# Antibody Fv edits against a rhodanese domain-containing protein

The target is a rhodanese domain-containing protein from Neopterygii.

Target sequence: MASTDNVITYDELKALLQKSSSLVIDVRNKEEVEKGAIPGTIHIPVHTVEAELNLDPAAFQAKYGVRKPALDAPDLIFHCQMGRRGGDATTKARGLGFQNARNYAGGYKEWSEKEGK

Starting Fv, numbered sequentially along each chain: VH: QVQLVQSGAEVKKPGASVKVSCKASGYTFTSYDMNWMRQAPGQGLEWMGWILTSSGSATYADKFQGRVTFTLDTSISTAYMELSRLRSDDTAVYYCARSRILDGYELDYWGQGTLVTVSS VL: DVVMTQSPLSLPVTLGQPASISCRSSQSLLSSNIKSFLHWYLQKPGQSPQLLIYLISKRASGVPDRFSGSGSGTDFTLKISRVEAEDVGVYYCMQSNPFSDTFGQGTKLEIK

Co-folded model of the target and the binder:
Amino acid sequence: MASTDNVITYDELKALLQKSSSLVIDVRNKEEVEKGAIPGTIHIPVHTVEAELNLDPAAFQAKYGVRKPALDAPDLIFHCQMGRRGGDATTKARGLGFQNARNYAGGYKEWSEKEGK
Amino acid sequence: QVQLVQSGAEVKKPGASVKVSCKASGYTFTSYDMNWMRQAPGQGLEWMGWILTSSGSATYADKFQGRVTFTLDTSISTAYMELSRLRSDDTAVYYCARSRILDGYELDYWGQGTLVTVSS
Amino acid sequence: DVVMTQSPLSLPVTLGQPASISCRSSQSLLSSNIKSFLHWYLQKPGQSPQLLIYLISKRASGVPDRFSGSGSGTDFTLKISRVEAEDVGVYYCMQSNPFSDTFGQGTKLEIK
């Protein structure tokens, strides 16, 4: 039952986005992100997330402008539109050793509803 | 215009495997995920799992974990379901259906169904 | 997993009369951690299932307005204001969330 244990809420995400040590990755496709994204996130489409997390730290930082997370990073979060792709990305990250990776399962749909009213 | 066309009926012996195809047309294949269901004679619908067409990653219902494999060939817009170690109670009609990724995951188009008969 | 329970399982109805089908979930579909969505399907005799109602109350394309859906939390209802012969079949509710899809047992609607 790792997927339920690996889920965070809107309020938890909002708090994490205030921390400079957090990394929140939007795994939606390019067209979705162009229509709107959660501020402070980086974009790695779900089909590439495994390869991108295998980049060495210098290559990752050159590409995304942030430090590659450590394997034990406590605040590595993935999200998509409504949770399924984010869950897939979280599972892949944990398989690579990112032991604390979590899924914002409410996704951009929930975020935009709560932020845009 | 949207169609999901499944492969034909199969008759199998216990212990064998079956692979059912589901060919999609009339839409961008990777914009919808693919679900598999089955329905034993006179019984209700049972969800078997989905495969995310964006990544090729599958999720399986607990009952089928270890016996079912979903795959994709995106070059021909086709999803596959393979069920192994067949038993007589696997006799059912198997359906594919696509799910929306922007609303509520509703299954808006279904294939015609594939009868798999497992006779002992 | 969320368990969906339908009642009745068999529903004989006189033509032109209303029909109502209940669907109950084992947990609220409005959970703060996991949001679940509720849909209805109709399987006419000899056919594949077809989407009837999605997101509780929205009719799929081509579905007549005599069909309506309502509910929240754990209790959901499909209503047919006046049953017609073409409405015969098995009705399924289904929940969908980030982890699974779950069908009710089905309600067989028949003309008596």

All structures and binding effects described here are predicted by computation, not measured in a laboratory.

## VL S to D at position 96

Q: With the starting design as the parent, what does an acid at this CDR-L3 position do?

A: Predicted binding is essentially unchanged. Like VL S96, D96 only grazes target R84, so the opposite charges form no steady salt bridge. The edit is not kept.

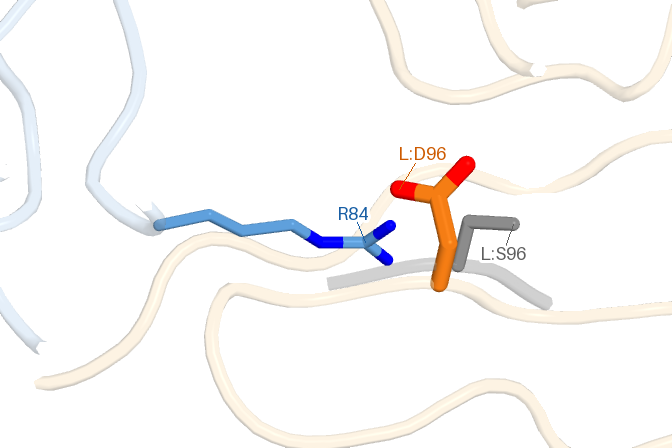
VL S to D at position 96 near target R84, with the old side chain gray, the new one orange and the target blue. Throughout, dashed lines are the polar contacts of just the one model drawn; the text counts only contacts that most of the models share.

## VH L to E at position 52

Q: What if glutamate replaces this CDR-H2 leucine?

A: The mutant is far inferior by the score and is dropped. VH L52 rests against target R84, R85 and D88, whereas E52 cannot be placed reliably. Despite the nearby arginines, this spot may need nonpolar packing, and D88 could repel an acid.

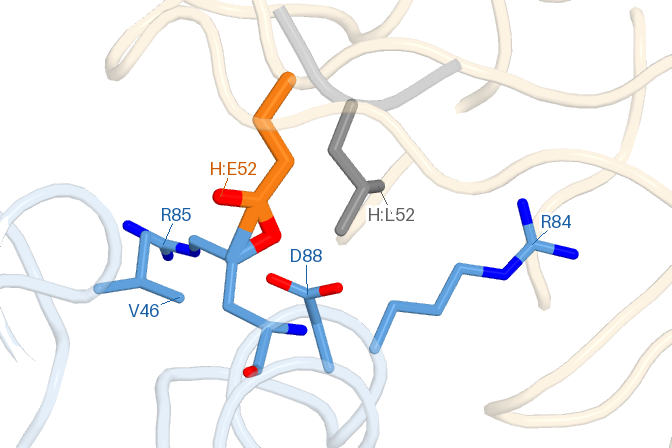
VH L to E at position 52, with target V46, R84, R85 and D88.

## VL N to S at position 33

Q: Does a shorter polar side chain matter here in CDR-L1?

A: Predicted binding stays about level, and the parent stands. VL N33 and S33 both lie at the fringe of target V7, T9 and A105, with little contact to lose.

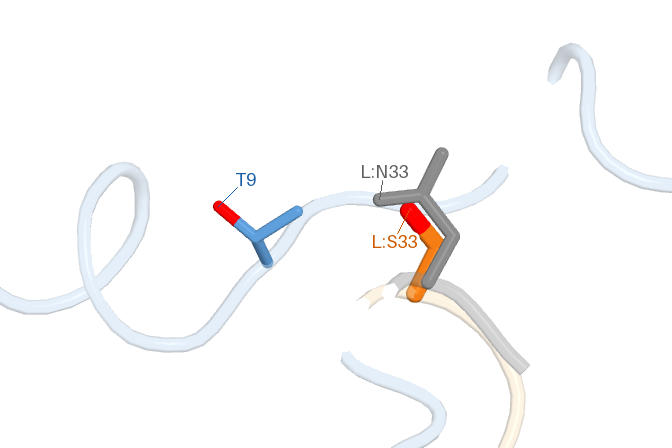
VL N to S at position 33, with target T9.

## VH S to Q at position 57

Q: How does a longer hydrogen-bonding side chain fare in CDR-H2?

A: It brings a large predicted loss and is discarded. VH S57 hydrogen-bonds to target D88 and K92, while the mutant's binding geometry is uncertain. Glutamine can make such bonds too, but is probably too long for this spacing.

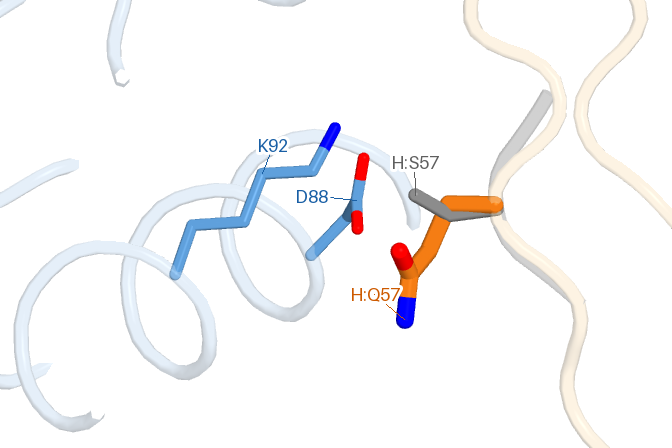
VH S to Q at position 57, overlaid on the parent's pose with target D88 and K92.

## VL P to I at position 98

Q: What happens when the CDR-L3 proline becomes isoleucine?

A: Predicted binding is much weaker, so proline stays. VL P98 lies against target G83, and no dependable placement emerges for I98. Glycine allows a close approach that may suit the compact ring, and proline may also hold the loop in shape.

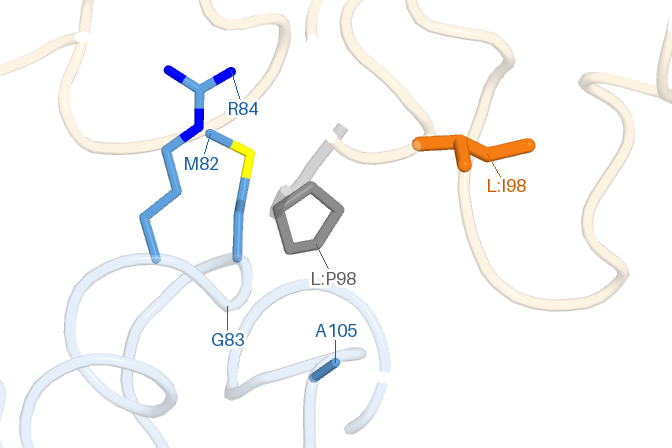
VL P to I at position 98, overlaid on the parent's pose with target M82, G83, R84 and A105.

## VL S to W at position 100

Q: What does a large aromatic side chain do further along CDR-L3?

A: There is no clear predicted gain or loss. VL S100 skims target R84, whereas W100 packs against target T4, as VL I34 and F99 now do too. The added contacts yield no evident advantage, and the edit is left behind.

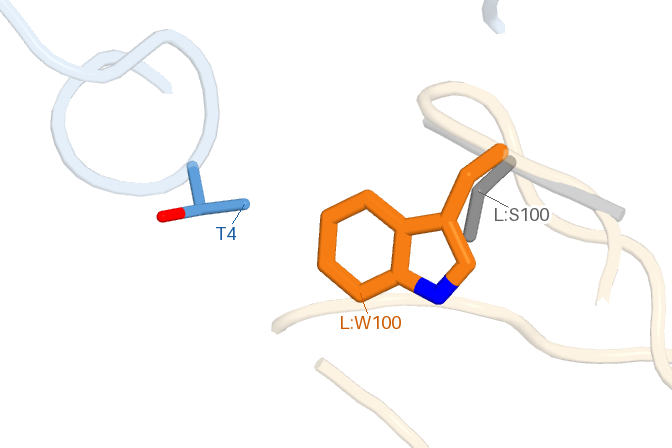
VL S to W at position 100, with target T4.

## VH S to R at position 57

Q: How does a positive charge compare with this CDR-H2 serine?

A: The edit is predicted to destabilize the complex greatly and is rejected. The hydrogen bonds from VH S57 to target D88 and K92 give way to an uncertain pose. Arginine could in principle pair with D88, but its length and the nearby positive K92 may prevent that.

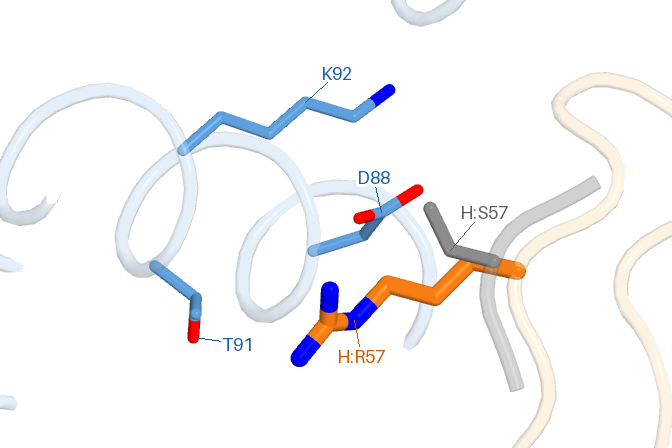
VH S to R at position 57, with target D88, T91 and K92.

## VH T to N at position 28

Q: What comes of exchanging polar residues in CDR-H1?

A: The mutant roughly ties with the parent by the score and is not adopted. Neither VH T28 nor N28 holds a lasting target contact. Elsewhere, VL I34 picks up packing with target T4, to no apparent effect.

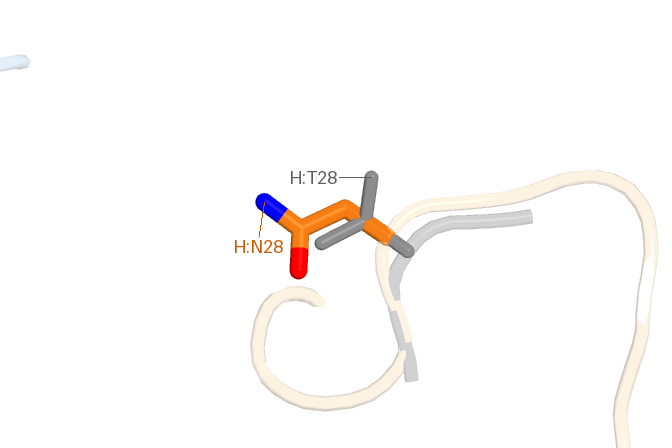
VH T to N at position 28, with no target residue close enough to draw.

## VL F to Y at position 37

Q: What does adding a hydroxyl to this CDR-L1 ring do?

A: Predicted binding is sharply reduced, so phenylalanine remains. VL F37 packs against target M82 and K109, but the Y37 mutant has no trustworthy pose. The hydroxyl may crowd the site or be buried without a partner.

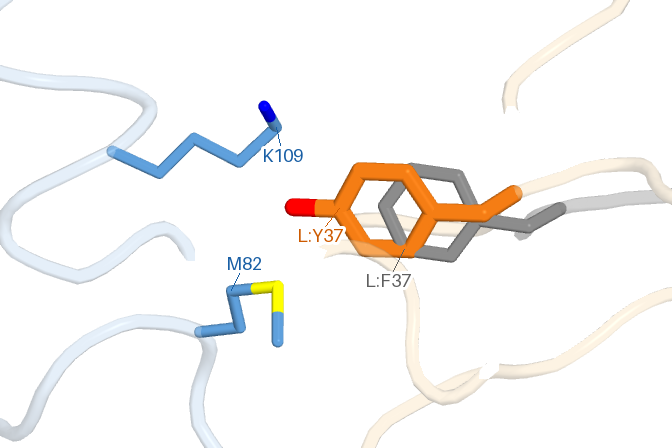
VL F to Y at position 37, with target M82 and K109.

## VH S to D at position 57

Q: And a short acidic residue in place of the CDR-H2 serine?

A: Predicted binding is weaker, though the drop is smaller than with glutamine or arginine. VH D57 cannot be confidently positioned where S57 bonds to target D88 and K92. Neutral, positive and negative replacements all lose, suggesting that serine's small size and hydroxyl matter. Serine stays.

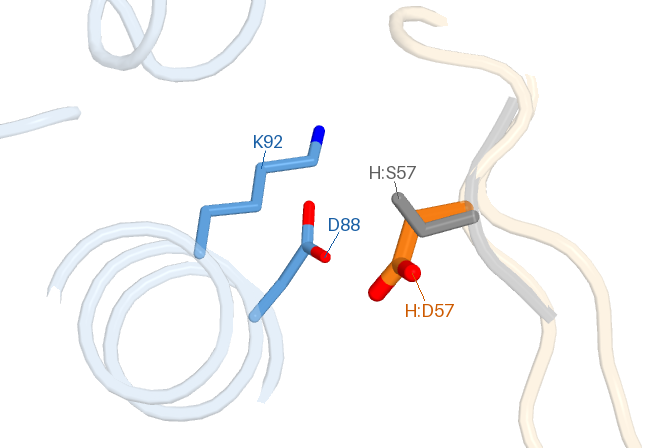
VH S to D at position 57, overlaid on the parent's pose with target D88 and K92.

## VH S to A at position 99

Q: What follows from removing a hydroxyl at the base of CDR-H3?

A: Predicted binding is improved, and this mutant becomes the parent. VH S99 only brushes target R84, and A99 has no persistent target contact, but VH L102 gains packing against target E32. Alanine may act indirectly, by adjusting how the loop sits.

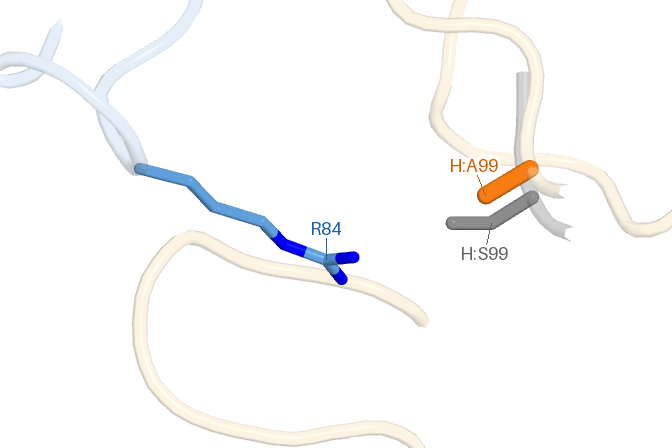
VH S to A at position 99, with target R84.

## VH Y to N at position 105

Q: How does a small amide compare with this CDR-H3 tyrosine?

A: The predicted loss is large, and the parent is retained. VH Y105 packs against target M82 and R84 and hydrogen-bonds to their backbone. The placement of N105 is unresolved, and asparagine is probably too short to do both jobs.

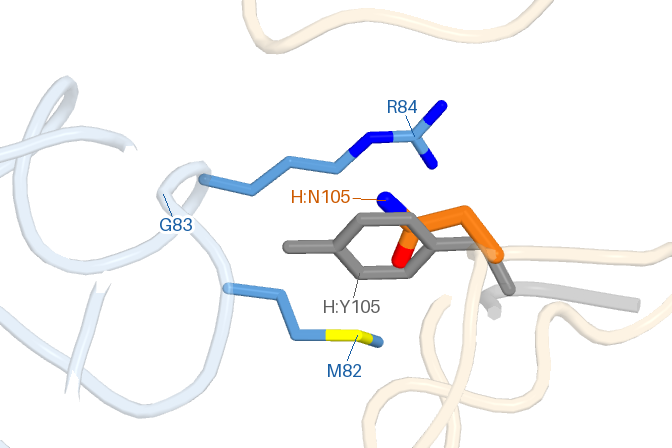
VH Y to N at position 105, with target M82, G83 and R84.

## VH G to M at position 104

Q: What if the neighboring glycine acquires a hydrophobic side chain?

A: By the score, the mutant is far inferior, so glycine is kept. VH G104 makes only glancing contact with target M82, and M104 yields no reliable arrangement. The loop may lack room for a side chain or need glycine's backbone freedom.

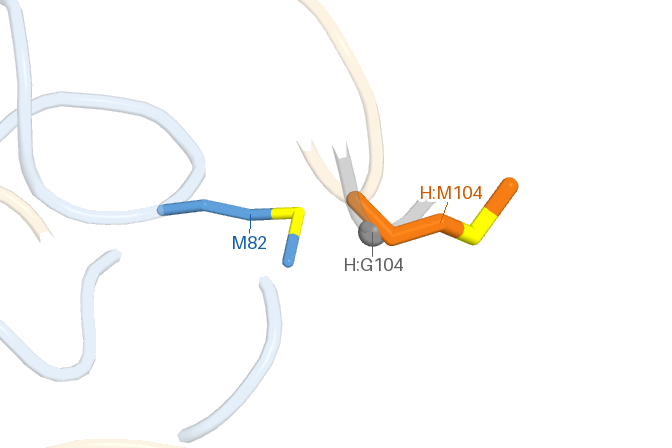
VH G to M at position 104, with target M82.

## VL N to S at position 33, alongside VH A99

Q: How does this CDR-L1 edit behave in the current parent?

A: Again, predicted binding is about the same, and asparagine stays. VL N33 lightly touches target V7 and T9. S33 also approaches target I8, A105 and G106, but all these contacts are faint.

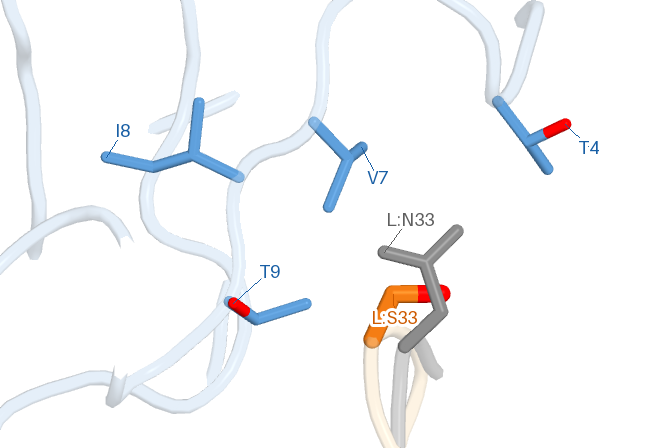
VL N to S at position 33, with target T4, V7, I8 and T9.

## VH R to D at position 100

Q: What does reversing a charge in CDR-H3 do?

A: It gives a large predicted gain, and the mutant becomes the parent. VH R100 and D100 both scarcely reach target M82, so the contact changes lie elsewhere. VH D103 gains a salt bridge with target K109, VH L102 a backbone hydrogen bond to target Q81, and VL N33 packing against target T9, while VH S55 loses packing with target V46. The reversal may reshape the loop or ease its approach to the positive K109.

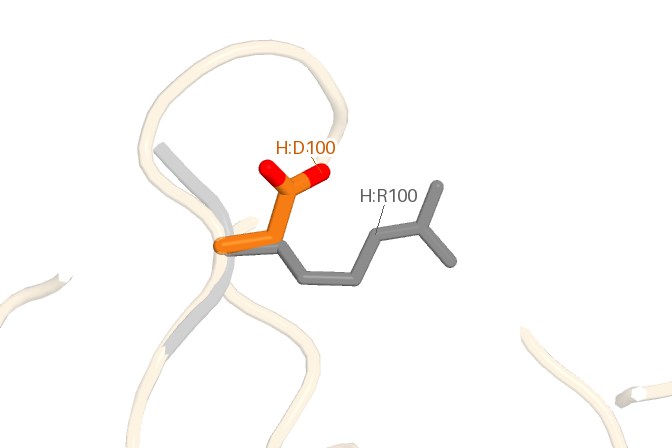
VH R to D at position 100, with no target residue close enough to draw.

## VH N to Y at position 35

Q: What is the effect of an aromatic ring at this CDR-H1 position?

A: Predicted binding is much weaker, and the edit is set aside. VH N35 hardly meets target R84, whereas Y35 packs against it and hydrogen-bonds to it. VL N33 loses its packing with target T9, but the contacts alone do not explain so large a drop.

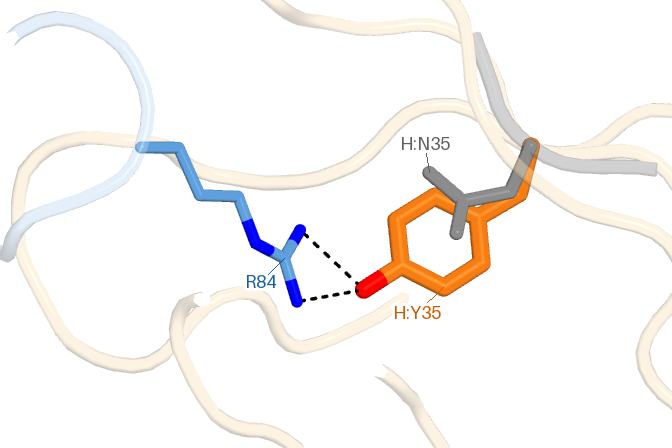
VH N to Y at position 35, with target R84.

## The resulting design

The best design carries two VH edits, S to A at position 99 and R to D at position 100. Its predicted binding is far stronger than the starting design's, and its interface is modelled with moderate confidence.

Final sequence: VH: QVQLVQSGAEVKKPGASVKVSCKASGYTFTSYDMNWMRQAPGQGLEWMGWILTSSGSATYADKFQGRVTFTLDTSISTAYMELSRLRSDDTAVYYCARADILDGYELDYWGQGTLVTVSS VL: DVVMTQSPLSLPVTLGQPASISCRSSQSLLSSNIKSFLHWYLQKPGQSPQLLIYLISKRASGVPDRFSGSGSGTDFTLKISRVEAEDVGVYYCMQSNPFSDTFGQGTKLEIK

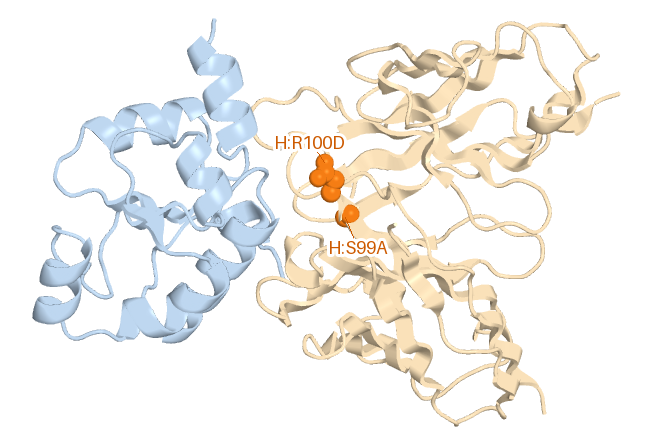
The whole final complex, with the target pale blue, the binder pale orange and the edited side chains VH A99 and D100 as orange spheres.

## What this target wants from a binder

The predictions favor surrounding target M82, G83 and R84 with aromatic and nonpolar side chains: VH W50, L52 and Y105, and VL F37 and P98. Target R84 also takes a salt bridge from VL D101 and a backbone hydrogen bond from VL N97. Nearby, the small serines VH S55 and S57 suit target D88, with S57 also reaching target K92.

In CDR-H3, they favor alanine at VH 99 and aspartate at VH 100, apparently to help VH L102 meet target E32 and Q81 and VH D103 pair with target K109. VL K35 forms another salt bridge, with target E113.

They disfavor enlarging VH N35, S57 or G104, putting more polar residues at VH L52, VH Y105 or VL F37, and trading VL P98 for isoleucine. The edits tried at VH 28 and VL 33, 96 and 100 make little predicted difference, even when they add contacts.